The target is 1-deoxy-D-xylulose-5-phosphate synthase from Eubacteriales, possibly a single domain of the enzyme. Its site combines an exposed strand edge with a neighbouring helix bearing both hydrophobic and acidic side chains.

Target sequence: MRQGSDVAVFTCGLMVSECLEAAKLLESDGIHASIINVHTIKPIDAQCVTKYAKQCGAVVTVEEHSVIGGLGDAVADVLMGKVSCKFQKLGVNDQFGQSGKAEDVLREYGLTADQIAANIKAAL

Starting binder, 66 residues: SAYVIKIKDEDSLIAVLAEFLREFKDSDGNAEYFIVRAYRLIRRFLPGKDDESIKEIIDKVYERVQ

Co-folded model of the target and the binder:
Amino acid sequence: MRQGSDVAVFTCGLMVSECLEAAKLLESDGIHASIINVHTIKPIDAQCVTKYAKQCGAVVTVEEHSVIGGLGDAVADVLMGKVSCKFQKLGVNDQFGQSGKAEDVLREYGLTADQIAANIKAAL
Amino acid sequence: SAYVIKIKDEDSLIAVLAEFLREFKDSDGNAEYFIVRAYRLIRRFLPGKDDESIKEIIDKVYERVQ
Repeated sequence: MRQGSDVAVFTCGLMVSECLEAAKLLESDGIHASIINVHTIKPIDAQCVTKYAKQCGAVVTVEEHSVIGGLGDAVADVLMGKVSCKFQKLGVNDQFGQSGKAEDVLREYGLTADQIAANIKAAL
Repeated sequence: SAYVIKIKDEDSLIAVLAEFLREFKDSDGNAEYFIVRAYRLIRRFLPGKDDESIKEIIDKVYERVQ
């Protein structure tokens, strides 16, 4: 059960590092998160998405760019009507400016490692 | 393609960080941002490393990308 665990977290780009930290934090709570690095969103690896969604029963996507038309939508398209699982997208809303320190911006959108861990824990 | 990231020792962490660095260079990313993130990950996954050891690990990451 350690691998293919309580939640599959699909992420890409710079958010991979935050998600790895979040996974480490979740271990303290006895929650095992598989962090899946997605290199290609178009086309997304549908077999990988389906496999881990079924194994874990819960899917979270994390992206630092707009959630519209991004990683979360691509994952949702694979799963909709095909896999029954919990699903949550975490990402940045296009409505907000991107000024300020990177950590402060991530915190505003709920994307720091501790915030990601808390959101995953709440979704389980 | 997509794959599960596994970190179980210093060598696997260096490999993961090298992949991040390659992606940063391809996107003309901010080197200071990479270094700050690398420091945080190394401290989290390799507790007990002092600052000099962490800097050496980051140097190894840069060497692997070259």

Every structure and binding outcome here is computed, and none is measured.

The binder's N-terminal strand pairs with the target's strand around Ile35 and Asn37. Two binder helices cover the target's Leu14 to Lys24, where the second helix sets arginines against Glu18 and Glu21. Each step changes the incumbent, the best binder so far, and is compared with it.

## Step 1: positions 4, 40 and 44

Together, p.Val4Ile, p.Arg40Val and p.Arg44Lys are predicted to impair binding greatly, and the starting design stays. In that design, Val4 rests on the target's Tyr52, Arg44 lies against its Lys24 and Leu25, and Arg40 forms salt bridges with its Glu18, Glu21 and Glu103. Valine cannot pair with those acids, but the variant has no reliable pose and no change is isolated.

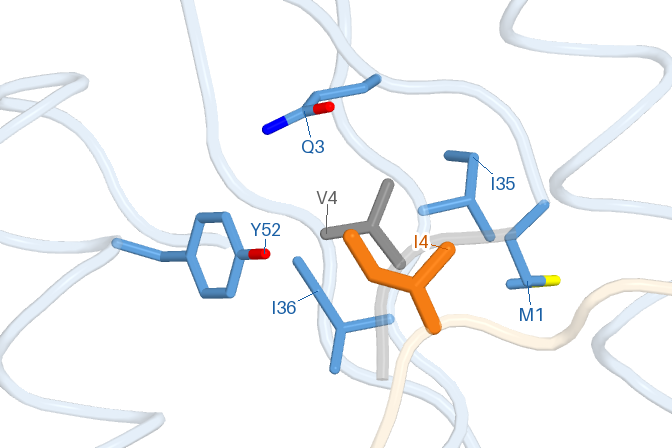
Position 4 in p.Val4Ile near the target's Ile35, Ile36 and Tyr52, with the old side chain gray, the new one orange and target residues blue. Only one of the repeated predictions is pictured each time, with dashes for its possible hydrogen bonds; only those that persist from model to model count as bonds in the text.

## Step 2: positions 3, 4 and 36

The changes p.Tyr3Glu, p.Val4Leu and p.Val36Arg are predicted to improve binding, and all are carried forward. Glu3 keeps the backbone hydrogen bond to the target's Asn37 but gives up tyrosine's other contacts with Asn37 and His39. Position 4 shifts its packing from the target's Tyr52 to Ser34, while Arg36, on the second helix, only grazes the target's Glu103. These contacts do not clearly explain the gain.

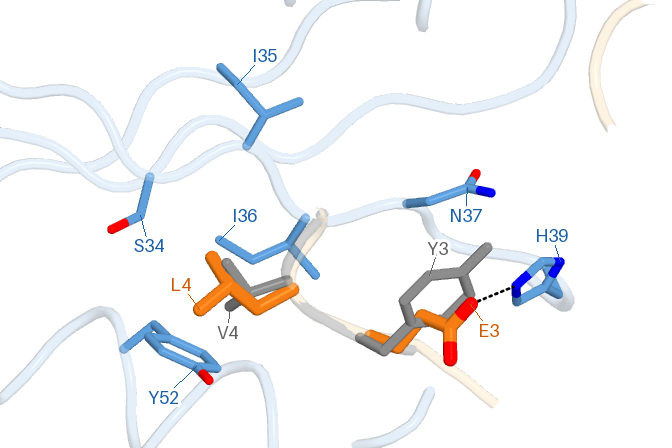
The changes p.Tyr3Glu and p.Val4Leu beside the target's Ser34, Asn37, His39 and Tyr52.

## Step 3: position 44

On its own, p.Arg44Leu is predicted to improve binding and joins the incumbent. The arginine, on the second helix, pairs with the target's Glu21 and lies against Lys24 and Leu25. Leucine gives up the salt bridge and packs against Glu21 and Lys24. It plausibly suits the carbon portions of those side chains while removing a positive charge beside the lysine.

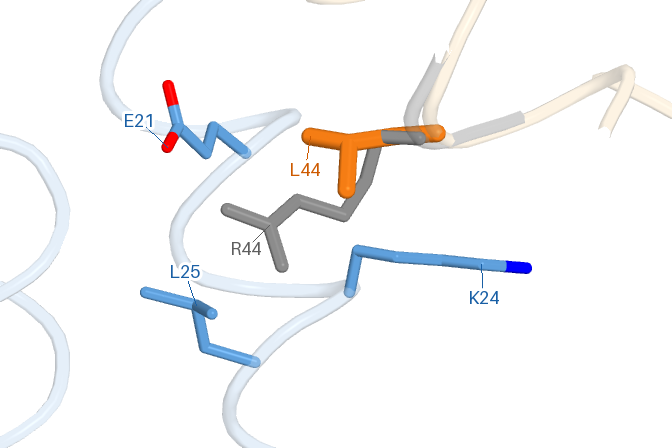
The change p.Arg44Leu with the target's Glu21, Lys24 and Leu25.

## Step 4: position 37

With p.Arg37Leu, binding is predicted to be severely impaired, so arginine stays. From the second helix, Arg37 hydrogen-bonds to the target's Ser17, including its backbone, and forms salt bridges with Glu18 and Glu21. Leucine merely rests on Ser17. Losing this polar network probably accounts for the drop, despite a new bridge from binder Arg40 to the target's Glu18.

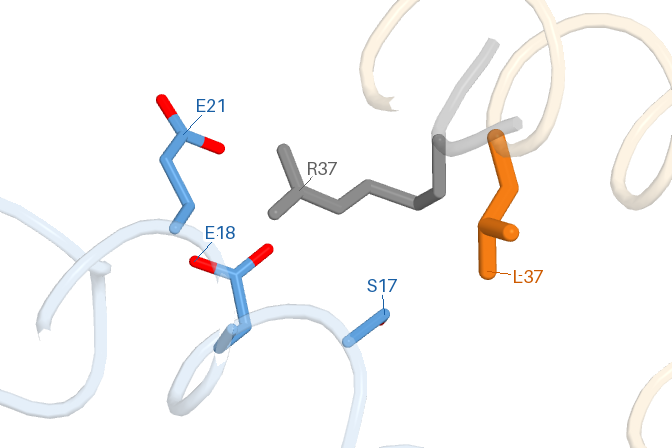
The change p.Arg37Leu facing the target's Ser17, Glu18 and Glu21.

## Step 5: position 41

The change p.Leu41Tyr is predicted to impair binding sharply and is dropped. Leu41, on the second helix, nestles among the target's Ser17, Leu20 and Glu21. The variant cannot be placed with confidence, perhaps because an aromatic ring is too bulky for that space.

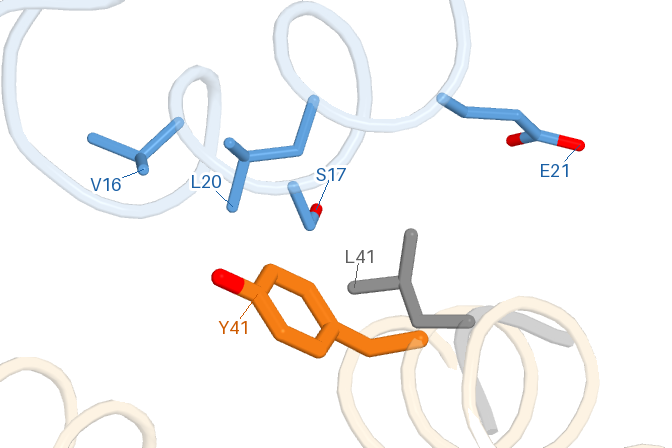
The change p.Leu41Tyr among the target's Val16, Ser17, Leu20 and Glu21.

## Step 6: positions 1 and 23

Combining p.Ser1Ala and p.Glu23Asp leaves predicted binding about level, and the incumbent stands. At the N-terminus, alanine keeps the backbone bond to the target's His39 but loses those to Thr40. On the first helix, the shorter aspartate loses glutamate's faint contact with the target's Gly13 and His39. These lost contacts appear peripheral.

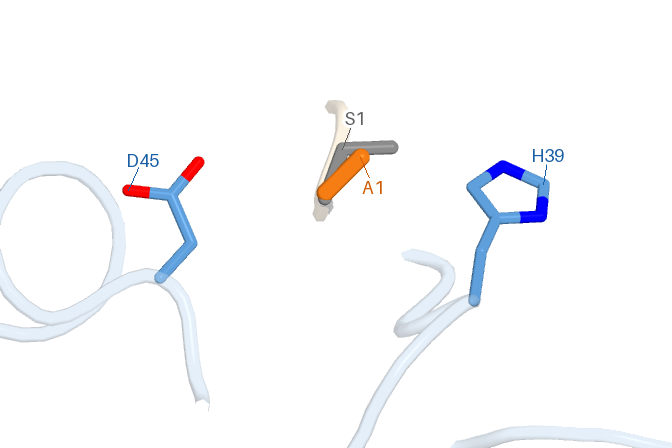
The change p.Ser1Ala near the target's His39 and Asp45.

## Step 7: positions 2, 37 and 41

The set p.Ala2Pro, p.Arg37Gln and p.Leu41Phe is predicted to impair binding heavily and is discarded, with no dependable pose. In the incumbent, Ala2 fits against the target's Val38 and Cys48. Proline could distort that strand, glutamine removes the charge facing the target's Glu18 and Glu21, and phenylalanine could crowd position 41. Their effects cannot be separated.

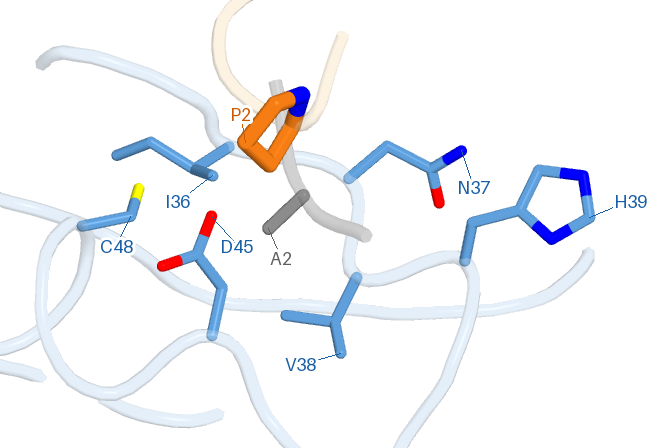
The change p.Ala2Pro near the target's Val38, His39 and Cys48.

## Step 8: positions 4, 44 and 45

Predicted binding is essentially unchanged by p.Leu4Gln, p.Leu44Ile and p.Phe45Trp, and none is kept. Gln4 hydrogen-bonds to the target's Ser34 and Tyr52, where leucine only packs, and Ile44 preserves leucine's contacts. Trp45 retains phenylalanine's packing against the target's Leu20 and Lys24, reaches Met1 and bonds to the Leu20 backbone. The extra contacts bring no net benefit.

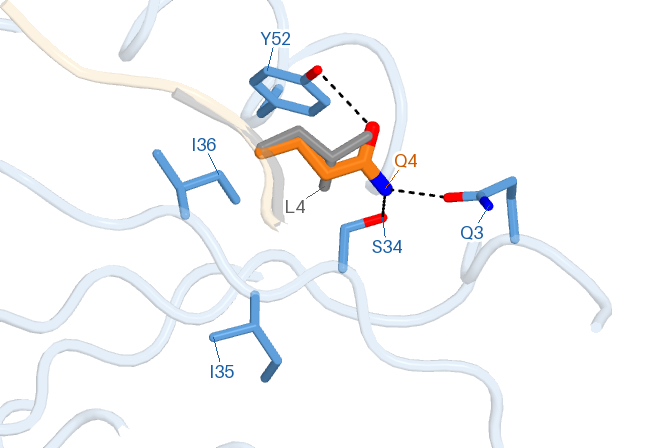
The change p.Leu4Gln near the target's Ser34, Ile36 and Tyr52.

## Step 9: position 37

A large impairment of binding is predicted for p.Arg37Ala, which is not kept. Alanine loses the bonds to the target's Ser17, Glu18 and Glu21 and touches Leu14 instead. The pose shifts, and binder Ile5 comes away from the target's Leu20. The arginine therefore seems to help position the whole binder.

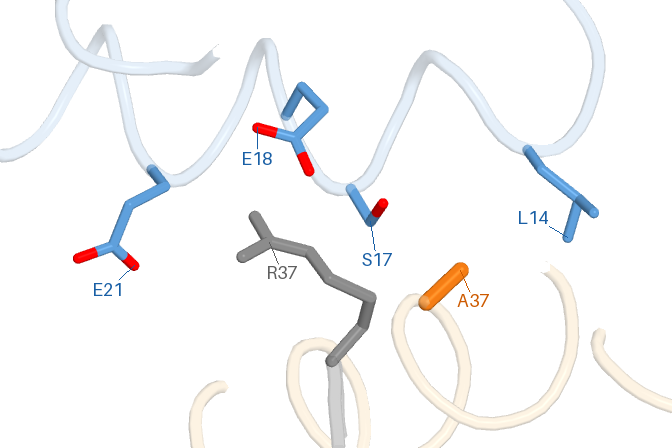
The change p.Arg37Ala with the target's Leu14, Ser17, Glu18 and Glu21.

## Step 10: positions 29 and 45

The pair p.Gly29Leu and p.Phe45Tyr is predicted to improve binding, giving a new incumbent. In the loop between the binder's helices, glycine has no stable target contact, whereas leucine reaches the target's Leu14 and Ala102. Tyr45 keeps the ring against the target's Leu20 and Lys24 and adds a hydrogen bond to the Leu20 backbone. Either change could contribute, although tryptophan makes a similar bond in step 8 without a net gain.

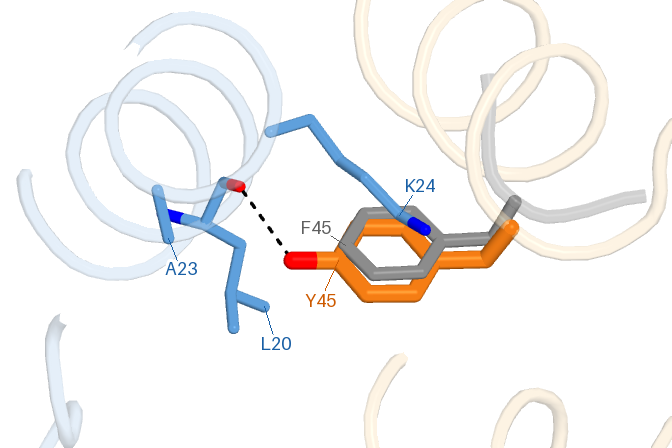
The change p.Phe45Tyr against the target's Leu20, Ala23 and Lys24.

## Step 11: position 37

Introducing p.Arg37Met is predicted to impair binding, and the incumbent remains. Methionine lies against the target's Ser17 but makes none of arginine's hydrogen bonds or salt bridges. The loss is milder than with leucine or alanine, though on a different incumbent. A long, flexible side chain apparently cannot stand in for the charged group.

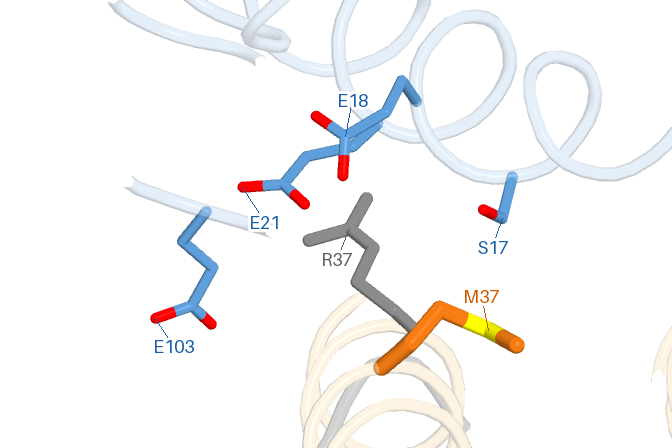
The change p.Arg37Met near the target's Ser17, Glu18, Glu21 and Glu103.

## Step 12: position 20

Binding is predicted to improve with p.Phe20Leu, which is carried forward. On the binder's first helix, leucine meets the same target residues as phenylalanine, Leu14 and Ser17. Nearby, binder Arg37 stops packing against Ser17 but keeps its hydrogen bonds. The smaller side chain may fit more easily, though the contacts do not establish why.

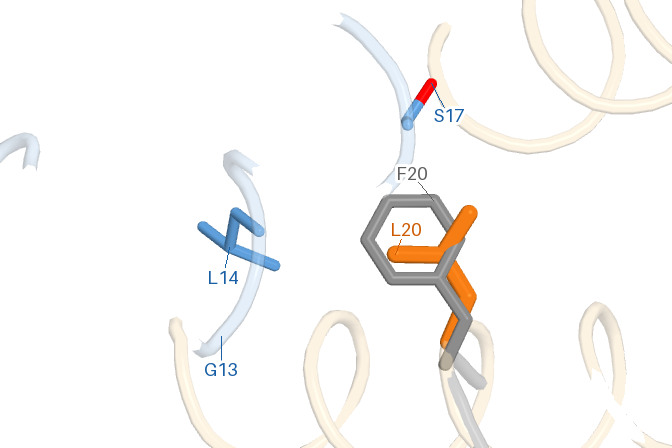
The change p.Phe20Leu beside the target's Gly13, Leu14 and Ser17.

## Step 13: positions 19, 33 and 41

Made together, p.Glu19Asn, p.Tyr33Ser and p.Leu41Tyr are predicted to impair binding drastically and are set aside. No credible pose emerges. In the incumbent, Glu19 only brushes the target's Asn37 and His39, while Tyr33 bonds to its Glu18 and rests on Ala102. Serine probably lacks that reach, but Tyr41 alone is highly damaging in step 5 and could suffice here.

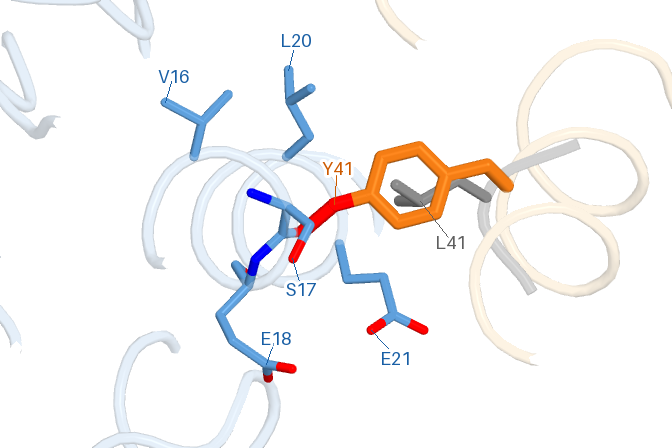
The change p.Leu41Tyr with the target's Ser17, Glu18, Leu20 and Glu21.

## Step 14: position 3

The change p.Glu3Leu makes little difference to predicted binding, so glutamate stays. Leucine loses the hydrogen bond and packing with the target's His39 but preserves the backbone bond to Asn37. This strand position seems to contribute mainly through its backbone.

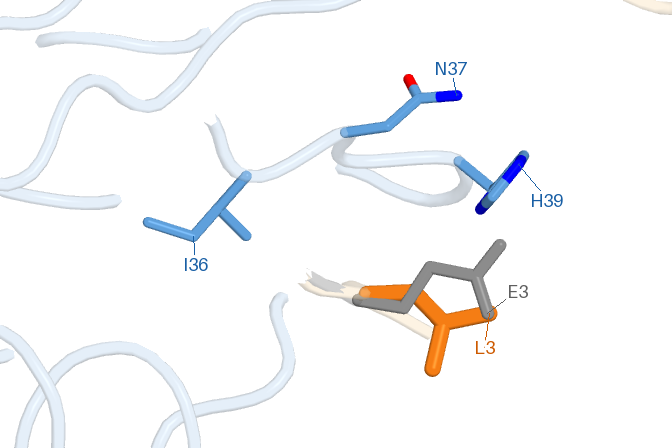
The change p.Glu3Leu alongside the target's Ile36, Asn37 and His39.

## Step 15: positions 4, 37 and 45

Jointly, p.Leu4Arg, p.Arg37Pro and p.Tyr45Ile are predicted to impair binding greatly, and none is retained. Arg4 adds packing with the target's Tyr52 to that with Ser34. Pro37 loses the polar network, hardly reaches the target's Ser17 and may bend the binder's helix. Ile45 loses tyrosine's contacts with the target's Leu20 and Lys24. Earlier steps make position 37 a likely contributor, but its share is unknown.

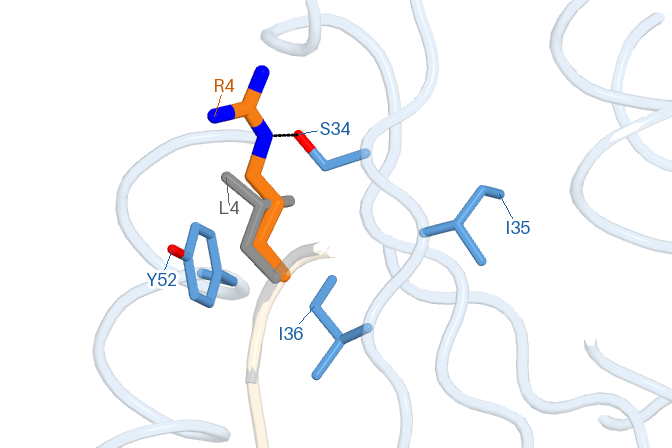
The change p.Leu4Arg near the target's Ser34, Ile36 and Tyr52.

## Step 16: position 5

For p.Ile5Ser, the prediction is greatly impaired binding, and isoleucine stays. Just past the binder's strand, Ile5 packs against the target's Leu20 and Asn37 and makes a backbone bond with Ile35. The variant has no trustworthy pose. Serine could offer the same backbone bond, so the missing hydrophobic bulk is the likelier cause.

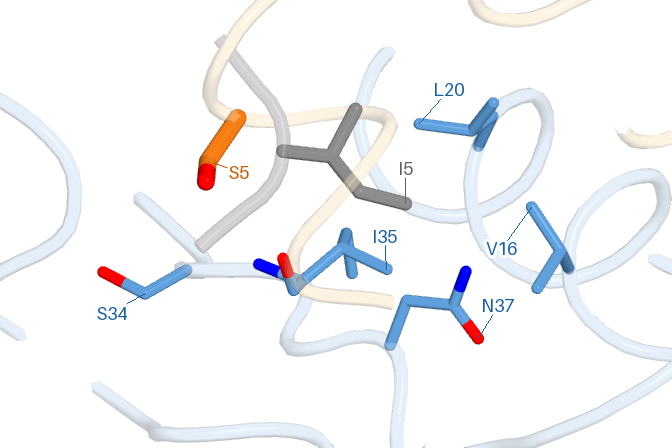
The change p.Ile5Ser, laid onto the earlier design's pose, near the target's Leu20, Ile35 and Asn37.

## Step 17: position 4

With p.Leu4Ile, predicted binding holds roughly steady, and the incumbent is unchanged. Isoleucine keeps leucine's contact with the target's Ser34 and adds Tyr52. This tolerance suggests that the losses in step 1 arise from the other changes, although the surrounding sequence differs.

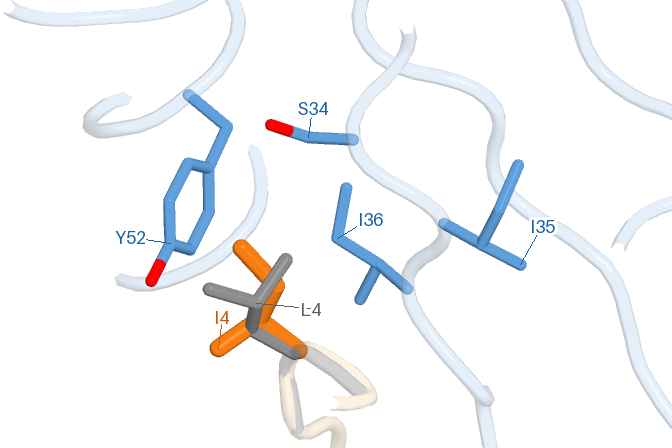
The change p.Leu4Ile near the target's Ser34, Ile36 and Tyr52.

## The final design

The best design is the incumbent from step 12, carrying p.Tyr3Glu, p.Val4Leu, p.Phe20Leu, p.Gly29Leu, p.Val36Arg, p.Arg44Leu and p.Phe45Tyr. Its interface is confidently modelled, and it is predicted to bind far better than the start.

Final sequence: SAELIKIKDEDSLIAVLAELLREFKDSDLNAEYFIRRAYRLIRLYLPGKDDESIKEIIDKVYERVQ

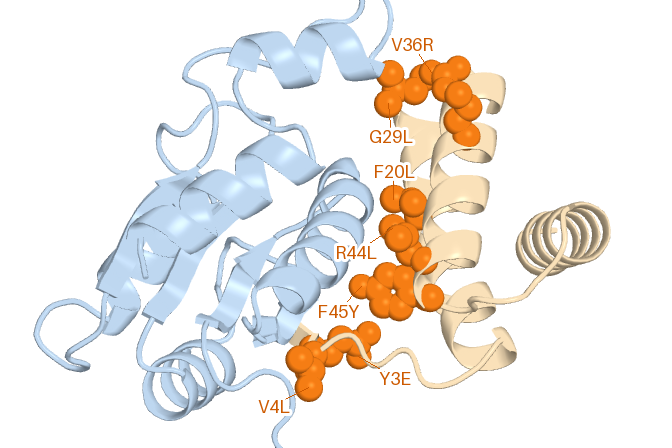
The whole final complex, with the target pale blue, the binder pale orange and side chains that differ from the start as orange spheres.

## What this target wants

The predictions favor a binder whose N-terminal backbone pairs with the target's Ile35, Asn37 and His39, with some side-chain freedom at binder positions 3 and 4. Three binder residues appear to carry the interface: hydrophobic Ile5 against the target's Leu20, compact Leu41 among its Ser17, Leu20 and Glu21, and charged Arg37 bonded to its Ser17, Glu18 and Glu21.

Around these, leucine is favored over phenylalanine at binder position 20 and over arginine at 44. Leucine at 29, covering the target's Leu14, and tyrosine at 45, against its Leu20 and Lys24, are supported only as a pair. The predictions argue against uncharged replacements for Arg37, an aromatic ring at 41 and a small polar residue at 5.